Client: How does an antibody grip a surface crowded with both charges? This site on Synechococcus PurS, a phosphoribosylformylglycinamidine synthase subunit, is largely helical, with acidic side chains beside arginines and few hydrophobic footholds.

Target: MPRYQARVLVNLRSSVLDPAGEATRSAAFRLGVDGVSKLRIGKAVELELEAPDEDEARRRLELLSDRLLANPVIENWTLELQQA

Starting Fv: VH: EVQLQESGPSLVKPSQTLSLTCSVTGDSITESIWSWIRKFPGNKLEYMGYISPSGITDYHPSLKSRISITRDTSKNQYYLQLNSVTTEDTATYYCARRYGGYWGQGTSVTVSS VL: DIVLTQSPATLSVTPGDSVSLSCRASQSVNKLLHWYQQKSHESPRLLIKYASTLHSGIPSRFSGSGSGTDFTLSINSVETEDFGMYFCQQSQSSLWTFGGGTKLEIK

Computed backbone of the complex, before any changes:
Amino acid sequence: MPRYQARVLVNLRSSVLDPAGEATRSAAFRLGVDGVSKLRIGKAVELELEAPDEDEARRRLELLSDRLLANPVIENWTLELQQA
Amino acid sequence: EVQLQESGPSLVKPSQTLSLTCSVTGDSITESIWSWIRKFPGNKLEYMGYISPSGITDYHPSLKSRISITRDTSKNQYYLQLNSVTTEDTATYYCARRYGGYWGQGTSVTVSS
Amino acid sequence: DIVLTQSPATLSVTPGDSVSLSCRASQSVNKLLHWYQQKSHESPRLLIKYASTLHSGIPSRFSGSGSGTDFTLSINSVETEDFGMYFCQQSQSSLWTFGGGTKLEIK
């Protein structure tokens, strides 16, 4: 059965406040890094799975991302997939 | 085998709401992304939007003000509602699953007085 | 929006000819480009997925190539049942877009 390597990037929706991002942007200014007009923090989830083909791999990863890896009310996600 | 079937009126008057149903067998509508697509006269295809397993929707920018995609998980059905239709909404409407090449047969809708 | 431009708009051939249909994307879609066939009064039929993967049940005379922005659908030795419309579709965006189509017709 084919094996896939996946990365799911989970980020807050642009309409949602990101206090950690703003705190980090303020800290960057205090460190002397000017010009950071926007800073947002997300997470990367890396995993491997076995699936019969790329369609099924993507379907399962979308199900996992939508129901478990992201809070779909406040976060969105993107999927990167490669066959190992 | 996954099968999709569109149903609804074939004729709708301008300014009214178009309501279509997609009935799904062979799969659960809560485990995939489900879409509505339409084909205009002249063979132009337009992706209208989708509903996700968690019930999140997203829509074509030109339709956002008047489109709604909903579902009834107990009936394994999902729905299209398009408000304030005009003759430019005359098309064949398809439901489809995001993966695997599964489409319904299509339903022809004419918007006319 | 990712715009897909198909060329030619119409391709007139004799059965037995080999042909190539082009799809160009306005920005990279990586390999997330798919090809459909649609005959009159039928729903779209998936032929090629992920640029080059033949969908289950599709004859091997169909093949696809390309990545990024330039993609090709090839039909080796066109058969009479192959005439109809061909569309490319991208899934790089969660909101799909389709090409304008190429009509394959008998010469």
């Amino acid at each position: 059965m084919p094996r896939y390597q996946a990365r799911v990037l989970v980020n807050l929706r642009s309409s949602v406040l990101d206090p950690a991002g703003e705190a980090t942007r303020s800290a960057a200014f205090r460190l002397g890094v000017d010009g950071v007009s926007k800073l947002r923090i997300g997470k990367a989830v890396e995993l491997e799975l076995e699936a019969p083909d790329e369609d099924e791999a993507r379907r399962r990863l979308e199900l996992l991302s939508d129901r478990l890896l992201a809070n779909p009310v406040i976060e969105n996600w993107t999927l990167e997939l490669q066959q190992a | 085998e996954v099968q999709l079937q569109e149903s609804g009126p074939s004729l709708v008057k301008p300014s009214q709401t178009l309501s279509l149903t997609c009935s799904v067998t062979g799969d659960s509508i809560t485990e995939s992304i489900w879409s509505w697509i339409r084909k205009f006269p002249g063979n132009k295809l337009e992706y209208m939007g989708y509903i996700s397993p968690s019930g999140i929707t997203d829509y074509h920018p030109s339709l956002k003000s008047r489109i709604s995609i909903t579902r009834d998980t107990s009936k394994n059905q999902y729905y299209l509602q398009l408000n304030s239709v005009t003759t430019e909404d005359t098309a064949t409407y398809y439901c489809a699953r995001r993966y695997g090449g599964y489409w319904g047969q299509g339903t022809s809708v004419t918007v006319s007085s | 929006d990712i715009v897909l431009t198909q060329s030619p708009a119409t391709l007139s051939v004799t059965p037995g000819d080999s042909v190539s249909l082009s799809c160009r994307a306005s920005q990279s879609v990586n390999k997330l480009l798919h090809w459909y066939q649609q005959k009159s009064h039928e729903s779209p039929r998936l032929l090629i997925k992920y640029a080059s993967t033949l969908h289950s049940g599709i004859p091997s005379r169909f093949s696809g190539s390309g990545s990024g922005t330039d993609f090709t659908l090839s039909i080796n030795s066109v058969e009479t049942e192959d005439f109809g419309m061909y569309f490319c579709q991208q899934s790089q965006s969660s909101l799909w877009t389709f090409g304008g189509g190429t009509k394959l017709e008998i010469k």

Consultant: The structures and binding effects here are all computed, not measured. Numbering is sequential along each chain; antibody residues carry VH or VL, and unlabelled ones are the target's.

Client: VH Glu31 makes a backbone hydrogen bond with Arg59, and VH Ser52 hydrogen-bonds to Asp66. Would VH E31L/S52R be a stronger or weaker candidate?

Consultant: Stronger, the prediction suggests, so it becomes the baseline. VH Leu31 keeps the backbone bond and rests against Leu63, while VH Arg52 salt-bridges Asp66. Arg67 trades a bond with VH Thr30 for packing with VH Pro53. Hydrophobic contact and charge pairing may both contribute.

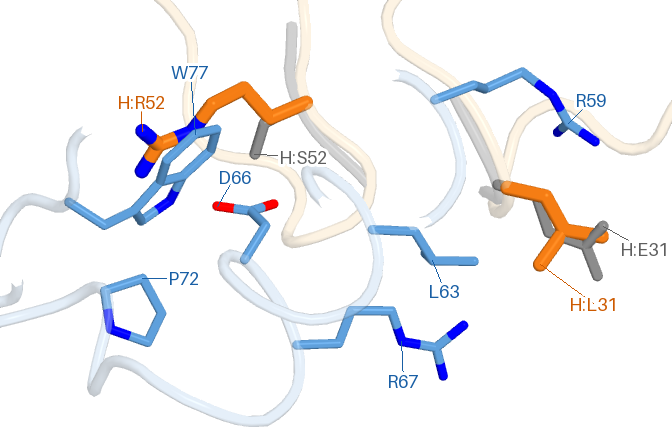
VH E31L/S52R near Arg59, Leu63 and Asp66, with old side chains gray, new ones orange and target residues blue. Here and below, any dashes link polar atoms that lie close in one sampled model; the text counts only contacts that most of the models share.

Client: VH Leu31 touches Leu63, and framework VL Lys49 salt-bridges Asp55. Assess whether VH L31Q/VL K49Y gains or loses affinity.

Consultant: It is predicted to lose heavily, and no reliable pose emerges. Giving up a hydrophobic contact and a charge pair could explain that.

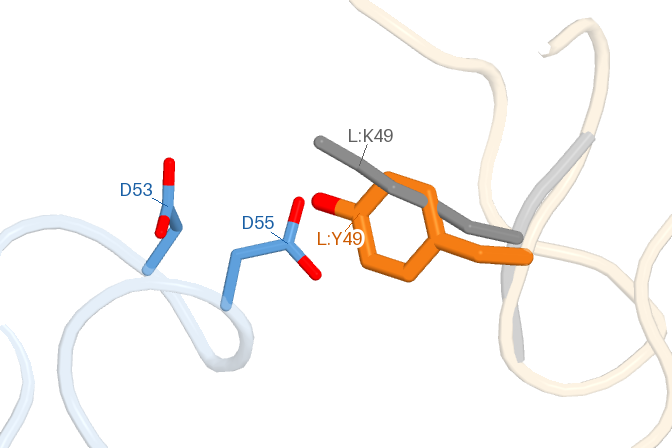
VL K49Y, overlaid on the earlier pose, beside Asp53 and Asp55.

Client: VH Asp27 grazes Arg59, and VH Ser32 hydrogen-bonds to it. Is VH D27W/S32F harmful or helpful?

Consultant: Very harmful, as modelled. Its placement is uncertain, though phenylalanine cannot supply serine's hydroxyl.

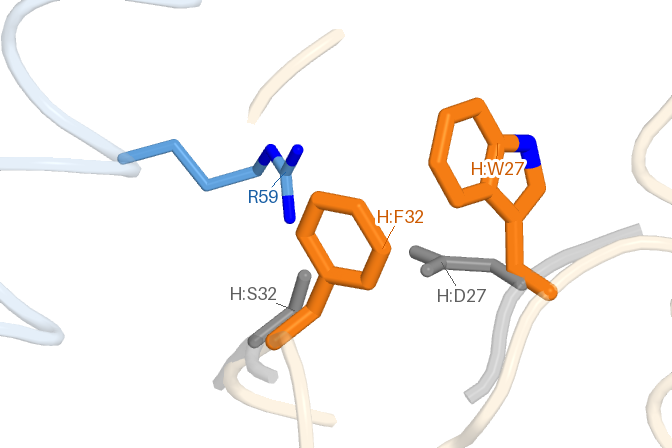
VH D27W/S32F, overlaid on the earlier pose, beside Arg59.

Client: VH Ser32 bonds to Arg59, while VL Leu32 only brushes Arg58. Could you check whether VH S32D/VL L32F makes a stronger partner than the baseline?

Consultant: No, a far weaker one is predicted. An acid near arginine sounds attractive, but there is no trustworthy pose to explain the result.

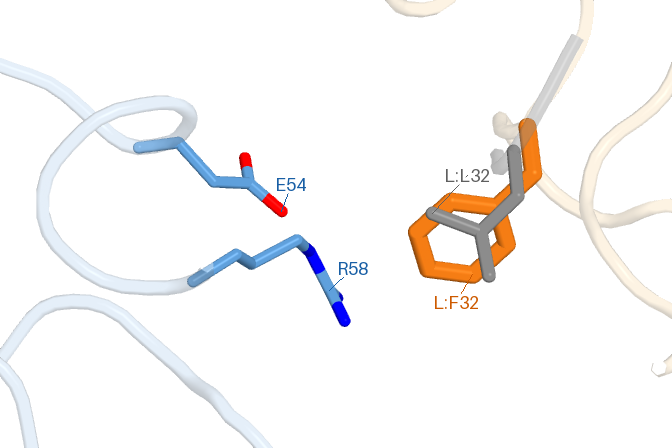
VL L32F near Glu54 and Arg58.

Client: VL Leu32 skims Arg58; VL Tyr50 lies against Glu54, Asp55 and Arg58, hydrogen-bonding to Asp55. Would VL L32W/Y50H be stronger or weaker?

Consultant: Much weaker, it seems from the prediction. VL Trp32 contacts Glu54 and Arg58, but VL His50 retains only Glu54 packing and the Asp55 bond. Tyrosine's broader coverage may be hard to replace.

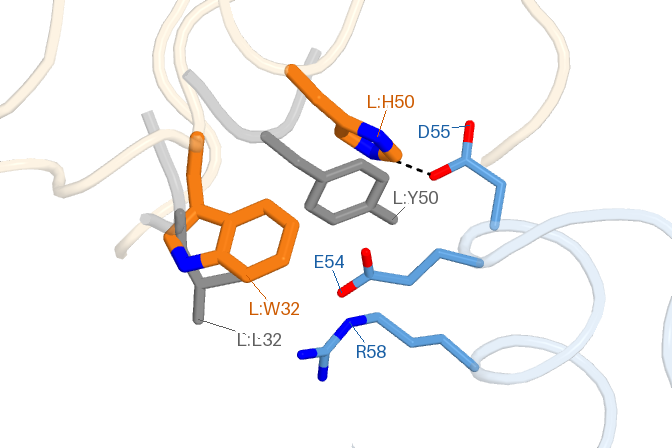
VL L32W/Y50H with Glu54, Asp55 and Arg58.

Client: VH R52S/VL L32D changes the arginine bridging Asp66 and the leucine skimming Arg58. Is affinity likely to rise or fall?

Consultant: It is expected to fall. VL Asp32 salt-bridges Arg58, while VH Ser52 returns to hydrogen-bonding Asp66. The new bridge apparently cannot make up for the old one.

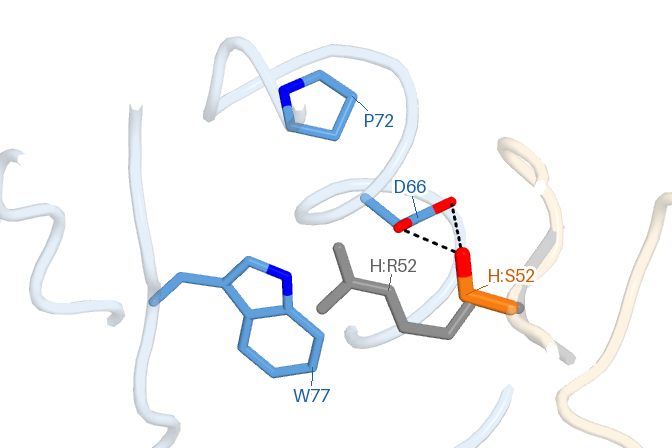
VH R52S near Asp66, Pro72 and Trp77.

Client: VH Pro53 nestles against Leu63, Asp66 and Arg67, and VH Arg97 sits near the similarly charged Arg59. Does VH P53Y/R97D hurt or help?

Consultant: It hurts badly in the prediction, leaving no dependable pose. Replacing compact, rigid proline might outweigh any relief from repulsion.

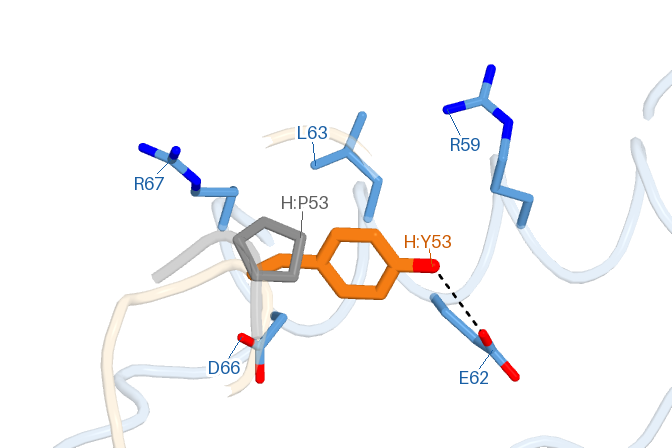
VH P53Y near Leu63, Asp66 and Arg67.

Client: VH Asp27 hardly reaches Arg59; VH Tyr99 spans Asp55, Arg58, Arg59 and Glu62, hydrogen-bonding to Glu62. Does VH D27F/Y99A give PurS a stronger partner?

Consultant: No, a weaker one, as computed. VH Phe27 and VH Ala99 both touch Arg59, but the tyrosine's other contacts vanish, as does VH Ser32's hydrogen bond. Alanine is probably too small here.

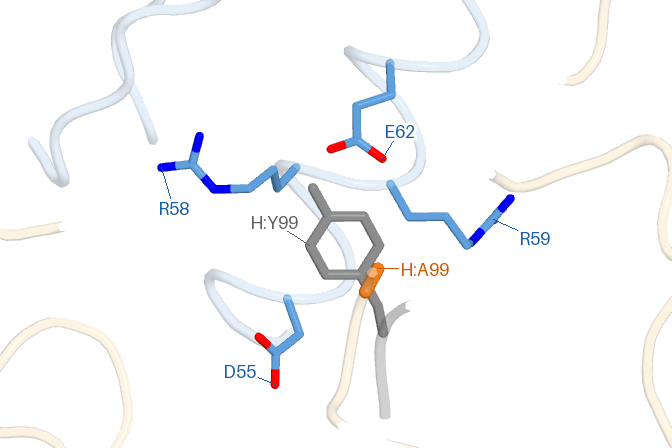
VH Y99A among Asp55, Arg58, Arg59 and Glu62.

Client: Neither VL Lys31 nor VL Ser94 holds a steady contact. Would VL K31Y/S94K be a stronger or weaker candidate?

Consultant: Stronger, by prediction, and this mutant becomes the baseline. VL Tyr31 packs against Glu54 and hydrogen-bonds to it and Arg58. VL Lys94 leans on Trp77 and bonds to its backbone. Widening the interface probably helps, though neither swap can take sole credit.

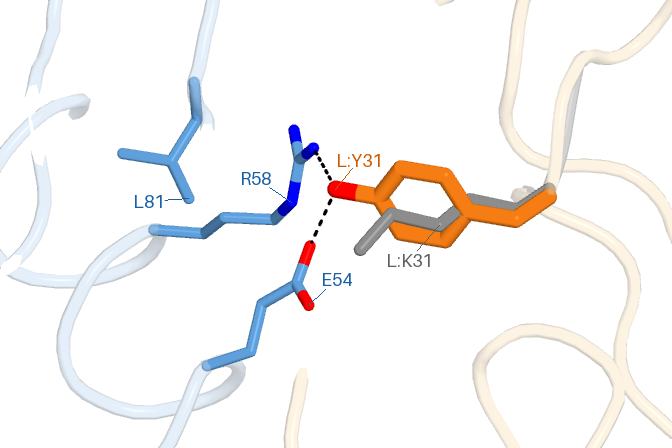
VL K31Y near Glu54, Arg58 and Leu81.

Client: VH Ser54 bonds to Asp66 through backbone and side chain and touches Pro72; VH Tyr99 reaches from Asp55 to Glu62. Assess VH S54Q/Y99G for gain or loss.

Consultant: A large loss is predicted. VH Gln54 adds packing with Asp66 and Arg67 but drops the side-chain bond, and VH Gly99 merely grazes Asp55. The missing ring is a plausible cause.

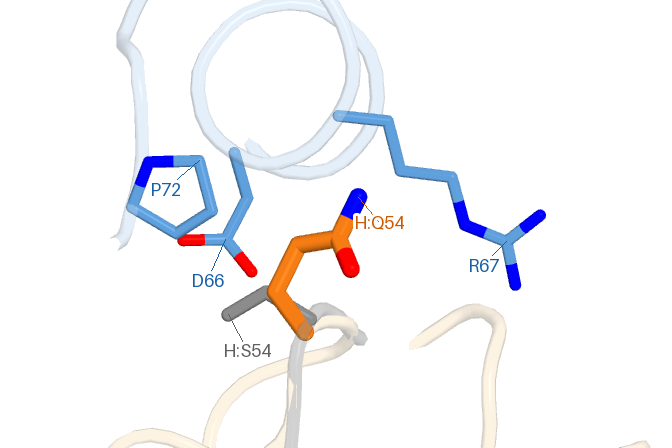
VH S54Q with Asp66, Arg67 and Pro72.

Client: VH Thr57 has no lasting contact, while VH Tyr99 covers that charged stretch. Is VH T57S/Y99H harmful or helpful?

Consultant: Helpful, as modelled, so both swaps join the baseline. VH His99 preserves tyrosine's packing and Glu62 bond, VH Ser57 stays unengaged, and VH Ile33 now meets Glu62. A smaller polar ring may fit better, but such similar contacts don't fully explain the gain.

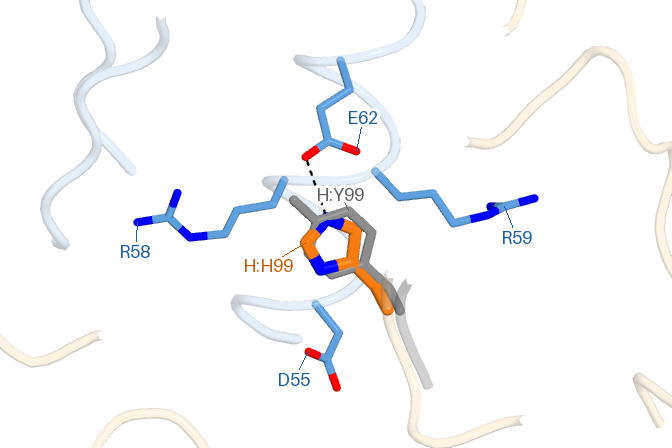
VH Y99H among Asp55, Arg58, Arg59 and Glu62.

Client: VH Arg52 bridges Asp66 but lies near Arg13, and VH Ser54 also bonds to Asp66. Could you check whether VH R52L/S54E makes a stronger partner?

Consultant: No, a much weaker one is expected. VH Leu52 touches Asp66 without pairing its charge, and VH Glu54 brings another negative charge alongside, probably replacing attraction with repulsion.

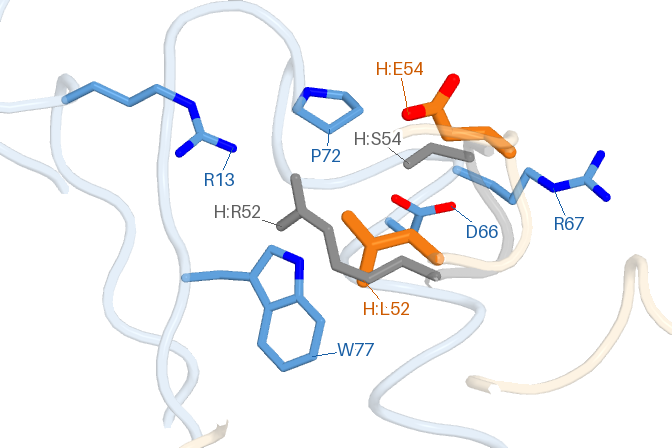
VH R52L/S54E near Arg13, Asp66 and Pro72.

Client: VH Pro53 contacts Leu63, Asp66 and Arg67; VL Tyr50 covers Glu54, Asp55 and Arg58. Would VH P53I/VL Y50N be stronger or weaker?

Consultant: Far weaker, the prediction suggests, with no convincing pose. Disturbing both packing sites may be too much.

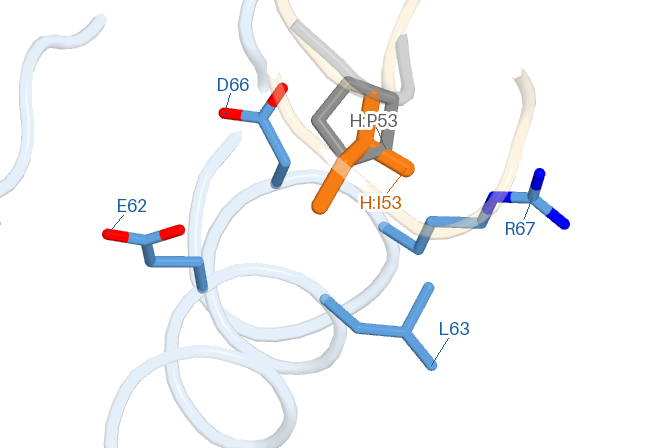
VH P53I near Leu63, Asp66 and Arg67.

Client: VH Arg98 scarcely meets Glu62, and VL Tyr50 holds the patch around Asp55. Is VH R98K/VL Y50L likely to gain or lose affinity?

Consultant: Likely to lose, as computed. VH Lys98 gains a Glu62 salt bridge, but VL Leu50 touches only Glu54, and VL Lys49 switches its bridge from Asp55 to Asp53. Losing tyrosine's ring and hydroxyl may outweigh the gains.

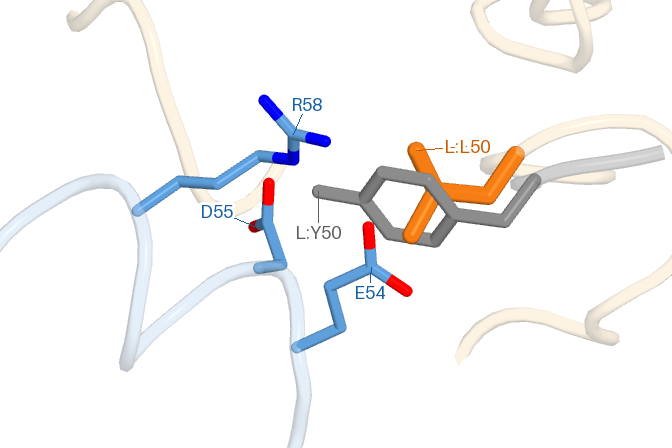
VL Y50L with Glu54, Asp55 and Arg58.

Client: VH His99 spans Asp55 to Glu62, and VL Lys94 holds Trp77. Is VH H99K/VL K94W harmful or helpful?

Consultant: Very harmful, by prediction. VH Lys99 salt-bridges Glu62 but packs only against Arg58 and Arg59, while VL Trp94 has no stable contact. Either loss of coverage could be responsible.

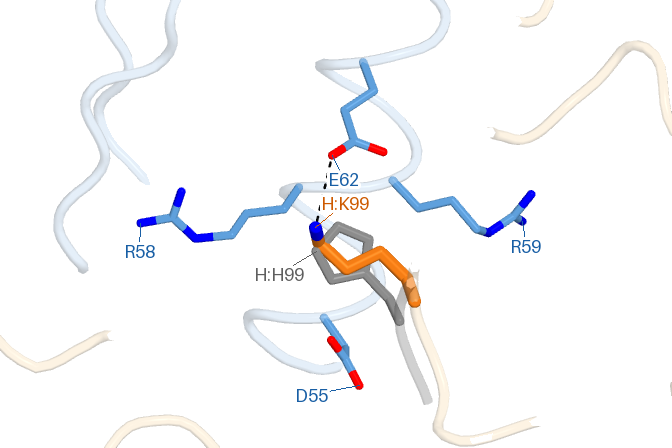
VH H99K among Asp55, Arg58, Arg59 and Glu62.

Client: VL Tyr31 hydrogen-bonds to Glu54 and Arg58, and VL Tyr50 to Asp55. Does VL Y31T/Y50K give a stronger partner than the baseline?

Consultant: No, a far weaker one is predicted. VL Thr31 disengages, and VL Lys50 bridges Glu54 but approaches positive Arg58. Neutral, polar rings seem better suited to this mixed patch.

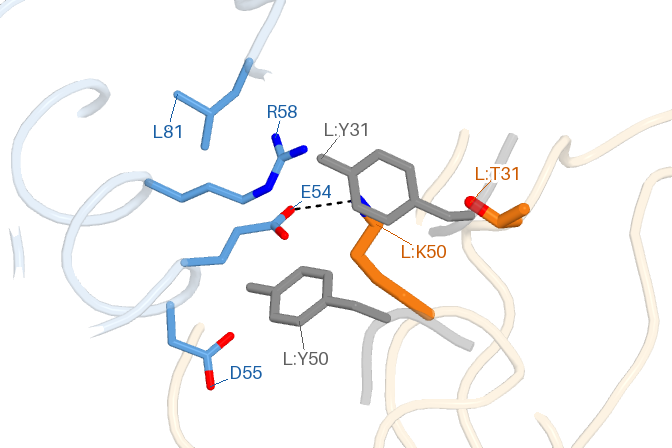
VL Y31T/Y50K near Glu54, Asp55 and Arg58.

Client: Which design comes out best overall?

Consultant: The one carrying VH E31L/S52R/T57S/Y99H and VL K31Y/S94K. It is predicted to be far better than the start, with a confidently modelled interface.

Its sequence: VH: EVQLQESGPSLVKPSQTLSLTCSVTGDSITLSIWSWIRKFPGNKLEYMGYIRPSGISDYHPSLKSRISITRDTSKNQYYLQLNSVTTEDTATYYCARRHGGYWGQGTSVTVSS VL: DIVLTQSPATLSVTPGDSVSLSCRASQSVNYLLHWYQQKSHESPRLLIKYASTLHSGIPSRFSGSGSGTDFTLSINSVETEDFGMYFCQQSQSKLWTFGGGTKLEIK

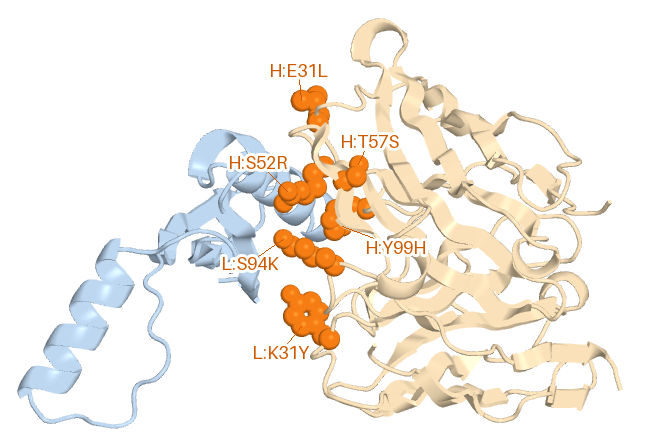
The whole final complex, with the target pale blue, the binder pale orange and side chains that differ from the start as orange spheres.

Client: So what does this target want from a binder?

Consultant: The predictions favor polar rings where its charges mingle: histidine at VH 99, between Asp55 and Glu62, and tyrosines at VL 31 and VL 50, around Glu54 and Arg58. They favor positive partners for its aspartates, VH Arg52 for Asp66 and VL Lys49 for Asp55, along with VL Lys94 reaching Trp77's backbone. Leu63 suits nonpolar VH Leu31 and VH Pro53, while the small hydroxyl-bearing VH Ser32 and VH Ser54 serve Arg59 and Asp66.

Because the swaps come in pairs, each preference is an inference. Still, the predictions argue against stripping the ring from VH 99, replacing VL Tyr50, enlarging VH 32 or VH 53, or putting an acid beside Asp66. They also discourage buying a new salt bridge at the price of broad existing packing.